Researcher: The target is a bacterial toxin, or possibly one domain of it: MPPPKIYNWNADKNQLLLKERGISFERIVFEISLGNELDVVLHPNQEKYPGQMISMVEVDGYICAVPFVETDSEIFLKTIIPSRKATKTYRSKS

The starting nanobody, numbered sequentially along its chain, is: QVQLVESGGGLVQAGGSLRLSCAASGRTSNIIYMAWFRQAPGKEREFVAAVESDGGTVYADSVKGRFTISRDNAKNTVFLQMNSLKPEDTAVYYCAAMVLRSSGGRESLELYWGQGTQVTVSS

Predicted starting complex, target first:
């Protein structure tokens, strides 16, 4: 059984997200493990964020955009952005 | 650094029941959820049920109403009560634990798997 990639993130950022937005990176990873990653897209600003991707994750009926970078063994989560636009887009497709 | 040991699998007739258990040992601080997955021959591993450290539970649609997950946090043990078993529930059942680790201003999630326990439901 090959090991899955390890998710990681900045601890201070996680605490800020929890305090200000009520959402944490571990909640995001839990939802991904349940199959609630609805899409993965390329970050629109590749000049500033080359190779960065965005995971679209459903949490409590809304969609969070989760920018990340990935190596062969790790996935580093950058932030969590609850998005009304993404919620409208991905809820209408499902 | 976390060891997961499943038990309780076996052979049972359709309509019967089994209770699986999974005990975590080792560096078990900060287990944030424990879960069961299963893999039937020739199929991908699929999610069955999870229980979070705050007590929240989640079930796959295929097992809702028949399976119940519970957790003994003092013993780092998770249980799966499987009722009304069907032949399509036949699989190797794997226990999983997600562990939050911190170091150097980063947090990471480590996912640990047990060895699996066979459940066979005969018609």
């Amino acid at each position: 059984m090959p090991p899955p990639k390890i998710y990681n993130w900045n601890a201070d950022k996680n605490q800020l997200l929890l305090k200000e937005r009520g959402i944490s990176f571990e909640r995001i990873v839990f939802e991904i493990s349940l199959g609630n990653e609805l899409d993965v897209v390329l970050h629109p600003n590749q000049e500033k964020y080359p190779g960065q991707m965005i995971s679209m994750v459903e949490v409590d009926g809304y969609i969070c955009a989760v920018p990340f970078v990935e190596t062969d063994s790790e996935i580093f989560l950058k932030t969590i952005i609850p998005s009304r636009k993404a919620t409208k887009t991905y809820r209408s497709k499902s | 650094q976390v060891q997961l040991v499943e038990s309780g699998g076996g052979l049972v007739q359709a309509g019967g029941s089994l209770r699986l258990s999974c005990a975590a040992s080792g560096r078990t601080s900060n287990i944030i959820y424990m879960a069961w997955f299963r893999q039937a021959p020739g199929k991908e591993r699929e999610f069955v049920a999870a229980v979070e450290s705050d007590g929240g539970t989640v079930y796959a649609d295929s097992v809702k109403g028949r399976f119940t997950i519970s957790r003994d946090n003092a013993k780092n043990t998770v249980f799966l009560q499987m009722n009304s078993l069907k032949p399509e529930d036949t699989a190797v059942y794997y226990c999983a634990a997600m562990v939050l680790r911190s170091s150097g201003g980063r947090e990471s999630l480590e996912l640990y798997w047990g060895q699996g326990t066979q459940v066979t439901v005969s018609s």

Modeller: All structures and outcomes here come from prediction, not laboratory measurement.

Researcher: In the first round, how would you characterise the impact of L to P at binder position 109 on the bound state?

Modeller: The bound state is predicted to be destabilised. L109, in CDR3, rests against target W9 and V29 and makes a backbone hydrogen bond with target Y7. The proline variant has no reliable placement. Proline lacks an amide hydrogen and restricts the backbone, which may disrupt that pairing.

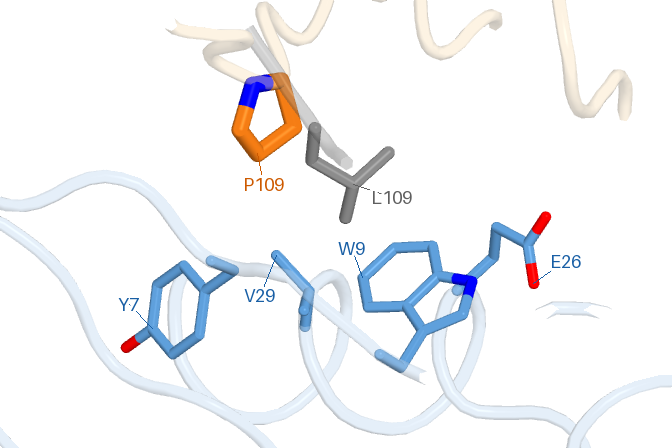
L to P at binder position 109 near target Y7, W9, E26 and V29, with the old side chain gray, the new one orange and target residues blue. These views use one predicted model apiece and draw its polar contacts as dashes; only those that persist from model to model count as bonds in the text.

Researcher: How does E to M at position 52 look for binding?

Modeller: Poor; predicted binding deteriorates. E52, in CDR2, only grazes target F30, and with methionine the complex becomes uncertain. So slight a contact does not explain the loss.

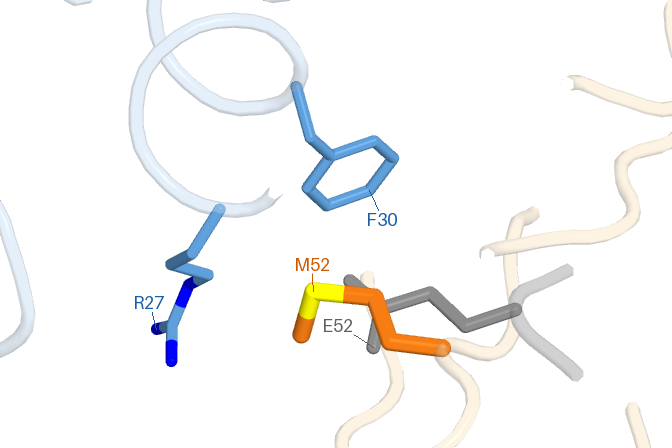
E to M at position 52, with target R27 and F30.

Researcher: What does A to K at position 50 do to binding strength?

Modeller: Predicted binding strength decreases. A50, also in CDR2, sits against target F30, whereas the lysine variant finds no dependable fit. A long, charged side chain probably suits that aromatic surface less than a small methyl group does.

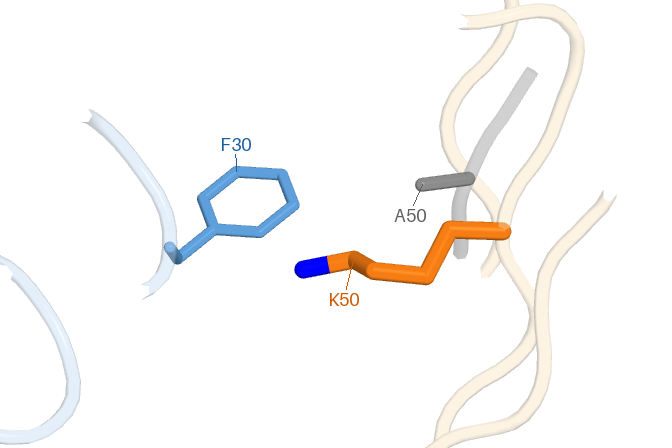
A to K at position 50, with target F30.

Researcher: Would Y to T at position 33 make the binder better?

Modeller: Probably not; the prediction looks worse. Binder Y33, in CDR1, lies against target F30. With threonine, no convincing complex emerges, perhaps partly because its short side chain cannot cover F30 as tyrosine does.

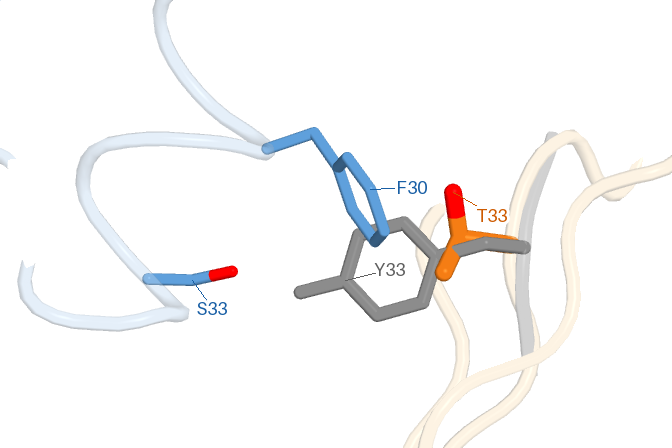
Y to T at position 33, laid onto the earlier design's pose, with target F30 and S33.

Researcher: How is the bound state affected by R to E at position 106?

Modeller: It is destabilised in the prediction. R106, in CDR3, leans on target F76, and the glutamate variant cannot be placed with confidence. Arginine suits aromatic rings, and reversing its charge may also bring repulsion from nearby target E74.

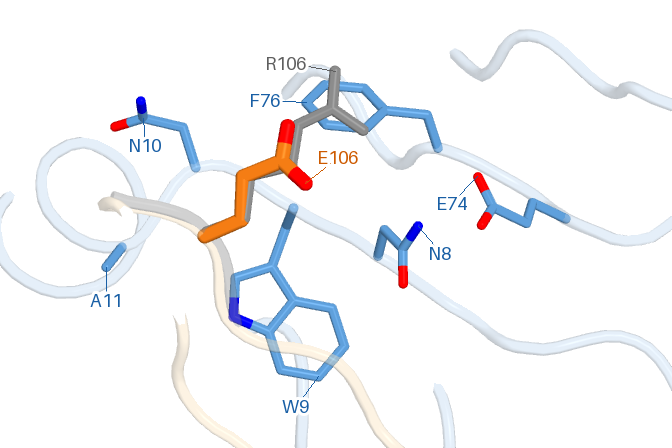
R to E at position 106, with target residues including N8, E74 and F76.

Researcher: How does S to L at position 108 look?

Modeller: Poor; binding is expected to deteriorate. S108, in CDR3, touches N8 on a target strand. Leucine leaves the binding mode unresolved, and may be too bulky or too hydrophobic for this polar neighbour.

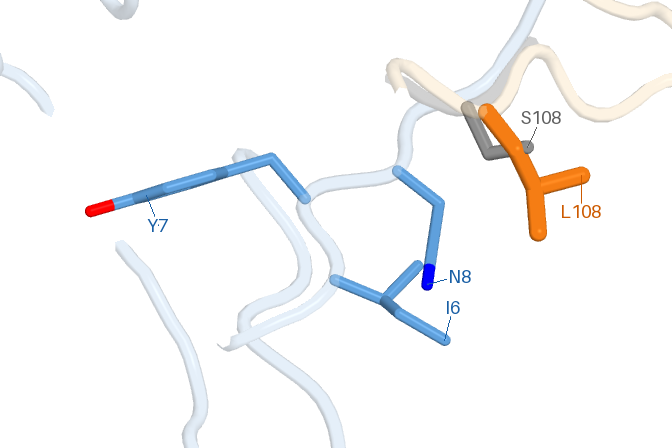
S to L at position 108, with target I6, Y7 and N8.

Researcher: Identify the impact of E to Y at position 107 on binding strength.

Modeller: Computed binding strength decreases. E107, in CDR3, pairs its backbone with target W9, makes further hydrogen bonds to W9 and N14, and nestles against W9 and A11. It also lies near the like charge of target E26. Tyrosine removes that charge, yet yields no trustworthy complex. Its ring probably cannot reproduce the polar fit.

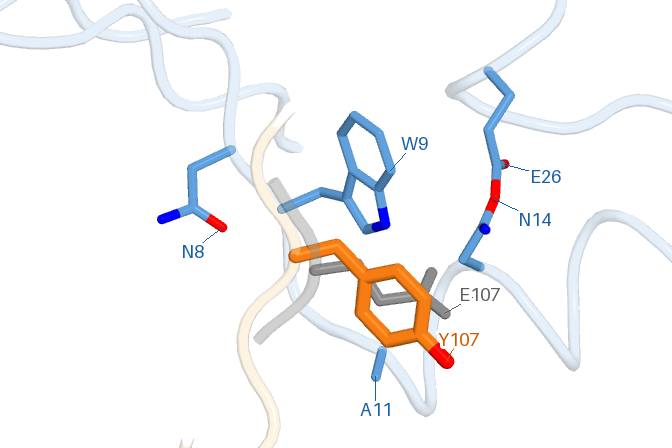
E to Y at position 107, with target N8, W9, A11, N14 and E26.

Researcher: Would E to Y at position 52 improve the binder?

Modeller: Probably not; it is predicted to be worse. The light touch of E52 on target F30 gives way to an uncertain arrangement, as with methionine. Both replacements remove a negative charge near target R27, but the contacts show no salt bridge, so the cause remains unclear.

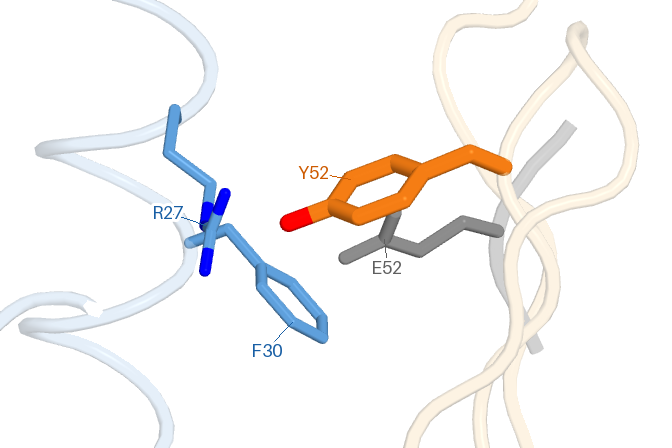
E to Y at position 52, with target R27 and F30.

Researcher: How would you characterise the bound state with L to M at position 109?

Modeller: It is predicted to be greatly stabilised, and this becomes the best design so far. M109 keeps leucine's backbone hydrogen bond with target Y7 and its contacts with W9 and V29, while also reaching E26. A longer, unbranched, flexible side chain seems to fill the space between the target's strand and helix without disturbing the backbone pairing.

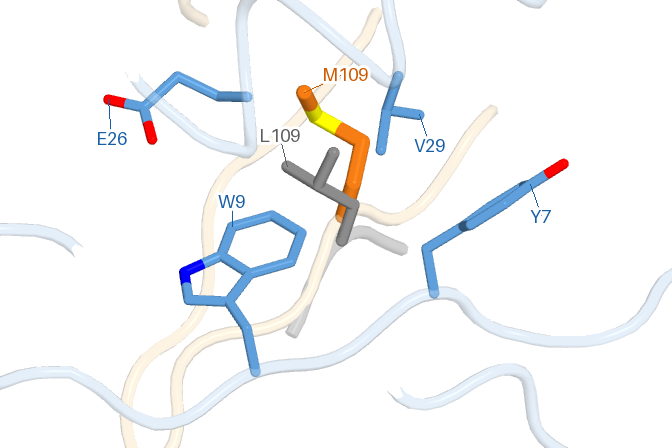
L to M at position 109, with target Y7, W9, E26 and V29.

Researcher: With M109 carried forward, how does Y to F at position 33 look?

Modeller: Very poor; predicted binding deteriorates sharply against the best design so far. Binder Y33 covers target F30, but the phenylalanine variant has no reliable placement. Only the hydroxyl is removed, so a ring alone appears insufficient, although the contacts reveal no partner for that hydroxyl.

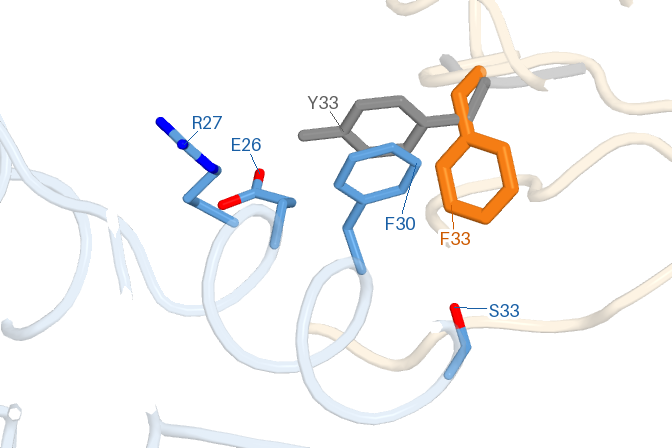
Y to F at position 33, with target E26, R27, F30 and S33.

Researcher: What does S to L at position 108 do to binding strength now that M109 is present?

Modeller: Predicted strength falls steeply. Serine's contact with target N8 again gives way to an unresolved complex. The gain next door evidently does not make this position tolerant of leucine.

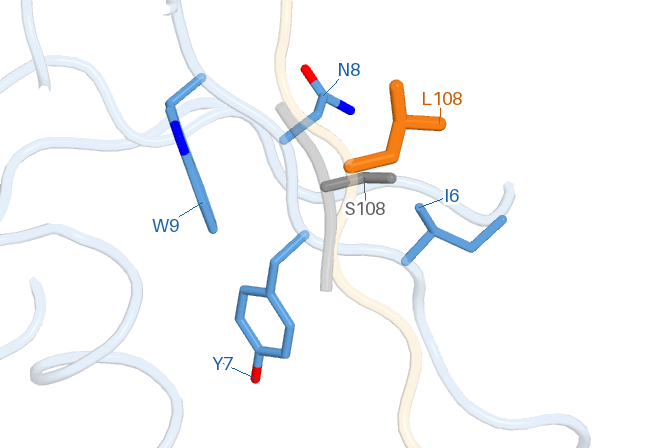
S to L at position 108, with target I6, Y7, N8 and W9.

Researcher: Would E to V at position 107 make the binder better?

Modeller: Probably not; the prediction looks far worse. E107 hydrogen bonds to target W9 and N14, while the valine variant settles into no credible arrangement. Valine is short, branched and without a polar tip, so it likely gives up more than it gains by removing the charge near target E26.

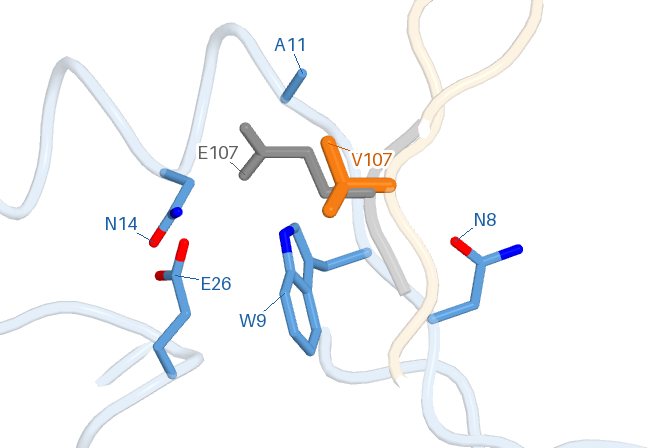
E to V at position 107, with target N8, W9, A11, N14 and E26.

Researcher: And what is the impact of E to Q at position 107 on the bound state?

Modeller: The modelled bound state is stabilised, making this the best design so far. Q107 retains the backbone pairing with target W9, the hydrogen bonds to W9 and N14, and the fit against W9 and A11. The like-charge pairing with target E26 disappears, and binder I32 also loses touch with E26. Glutamine probably helps by keeping glutamate's reach and hydrogen bonding without the repulsion.

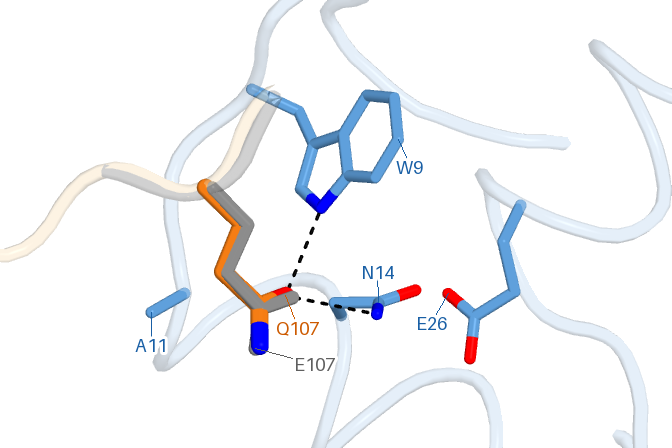
E to Q at position 107, with target W9, A11, N14 and E26.

Researcher: With both Q107 and M109 in place, how does Y to F at position 33 look for binding?

Modeller: Very poor; expected binding is much weaker. This time F33 does lie against target F30, as tyrosine does, and binder R106 gains a salt bridge with target E74. Those contacts do not account for the decline, but this round again suggests that the hydroxyl matters.

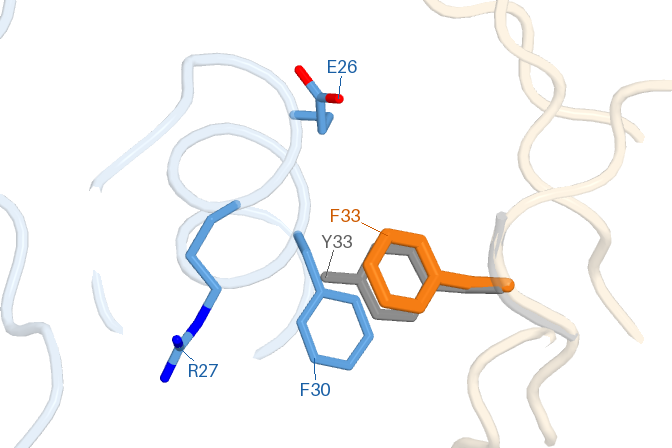
Y to F at position 33, with target E26, R27 and F30.

Researcher: How does Q to M at position 107 affect binding strength?

Modeller: Computed strength decreases greatly. Q107 hydrogen bonds to target W9 and N14, and with methionine the binder's position becomes uncertain. Methionine is neutral and of similar length but lacks the amide. Taken with tyrosine and valine, this suggests the site needs both the right reach and a hydrogen-bonding tip.

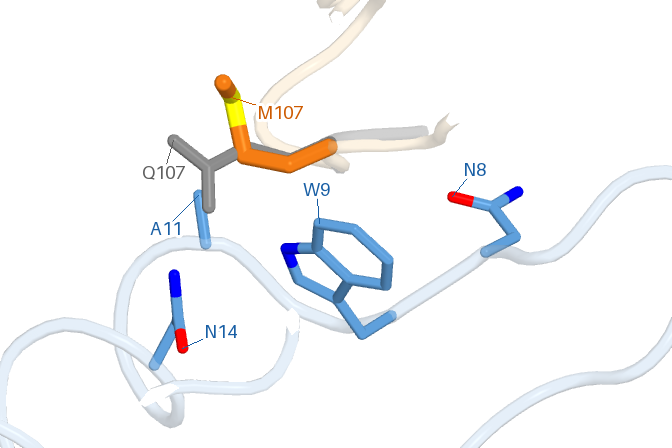
Q to M at position 107, with target N8, W9, A11 and N14.

Researcher: Would M to F at position 109 give a better binder?

Modeller: Probably not; it is predicted to be much worse. F109 touches target Y7 and W9, but loses the backbone hydrogen bond with Y7 and the contacts with E26 and V29. The whole binder shifts: its F47 leaves target L34, and its A50 and V58 leave target F30. New contacts from binder F37 to L34 and binder M98 to E26, plus a salt bridge from R106 to target E74, do not compensate. The rigid ring seems unable to fit where methionine does.

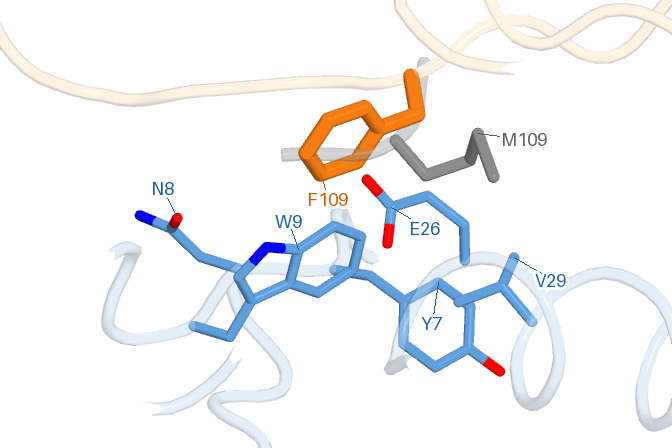
M to F at position 109, with target Y7, N8, W9, E26 and V29.

Researcher: How would you characterise the bound state with S to Y at position 108?

Modeller: It is strongly destabilised in the prediction. S108 sits against target N8, and tyrosine gives no dependable complex. Since tyrosine keeps a hydroxyl and leucine also fares badly, bulk is the likelier problem, between residues that both pair with the target's backbone.

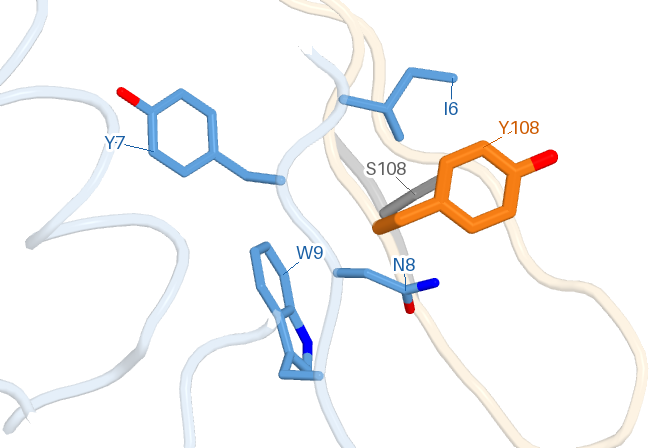
S to Y at position 108, with target I6, Y7, N8 and W9.

Researcher: How does Y to S at position 33 look?

Modeller: Very poor; predicted binding drops heavily. The ring that meets target F30 is gone, and the binder cannot be placed reliably. Serine and threonine offer a hydroxyl without the ring, and phenylalanine the reverse, so this position appears to need the whole tyrosine.

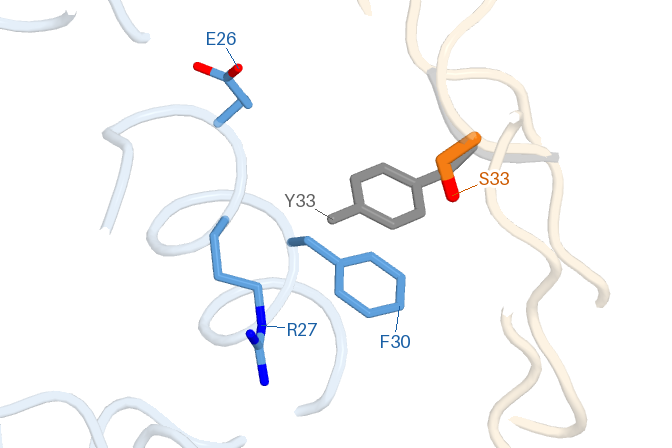
Y to S at position 33, laid onto the earlier design's pose, with target E26, R27 and F30.

Researcher: Identify the impact of L to Y at position 100 on binding strength.

Modeller: Predicted binding strength decreases. L100, in CDR3, rests on target W9, whereas Y100 meets target E26 instead. Binder Y33 gains a hydrogen bond to target S33, which binder F37 now touches too. However, binder M98 leaves target F30, and R106 trades its hydrogen bond to target N8 for simple contact. Losing hydrophobic cover on W9 and F30 plausibly outweighs the gains.

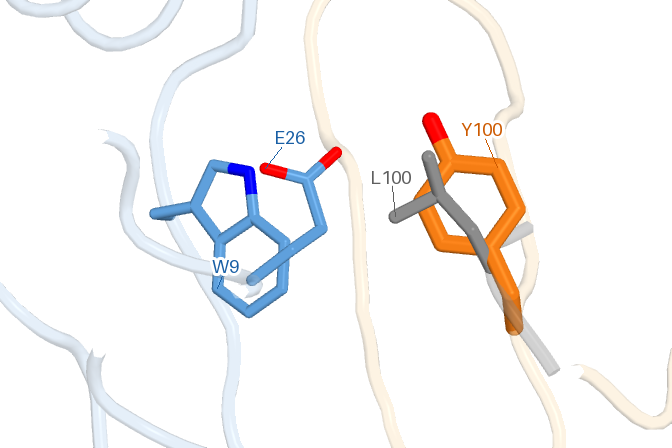
L to Y at position 100, with target W9 and E26.

Researcher: Which design is best overall?

Modeller: The one carrying L to M at position 109 and E to Q at position 107. It is predicted to bind far better than the start, with moderate confidence in its interface. Its sequence is: QVQLVESGGGLVQAGGSLRLSCAASGRTSNIIYMAWFRQAPGKEREFVAAVESDGGTVYADSVKGRFTISRDNAKNTVFLQMNSLKPEDTAVYYCAAMVLRSSGGRQSMELYWGQGTQVTVSS

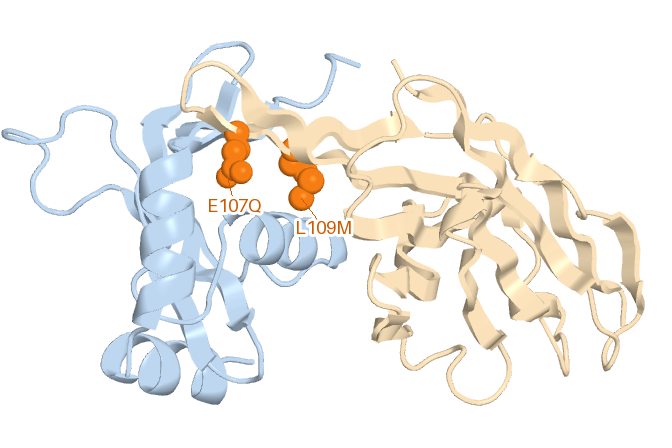
The whole final complex, with the target pale blue, the binder pale orange and the side chains changed from the start as orange spheres.

Researcher: What does this target want from a binder?

Modeller: The predictions favor a CDR3 that runs along the target's strand, with binder G105, Q107 and M109 making backbone hydrogen bonds to target A11, W9 and Y7, respectively. Position 107 does best with a neutral amide that reaches target W9 and N14, and 109 with a flexible hydrophobic chain against target W9, E26 and V29. Between them, a small serine suits 108. Arginine at 106 meets target N8 and F76, and leucine at 100 covers target W9.

On the helix, target F30 is surrounded by binder Y33, A50, V58 and M98, while framework F47 meets target L34. The predictions favor keeping tyrosine at 33, alanine at 50 and, for less clear reasons, glutamate at 52. They argue against proline or phenylalanine at 109, bulk at 108, charged or hydrophobic side chains at 107, charge reversal at 106, lysine at 50 and tyrosine at 100.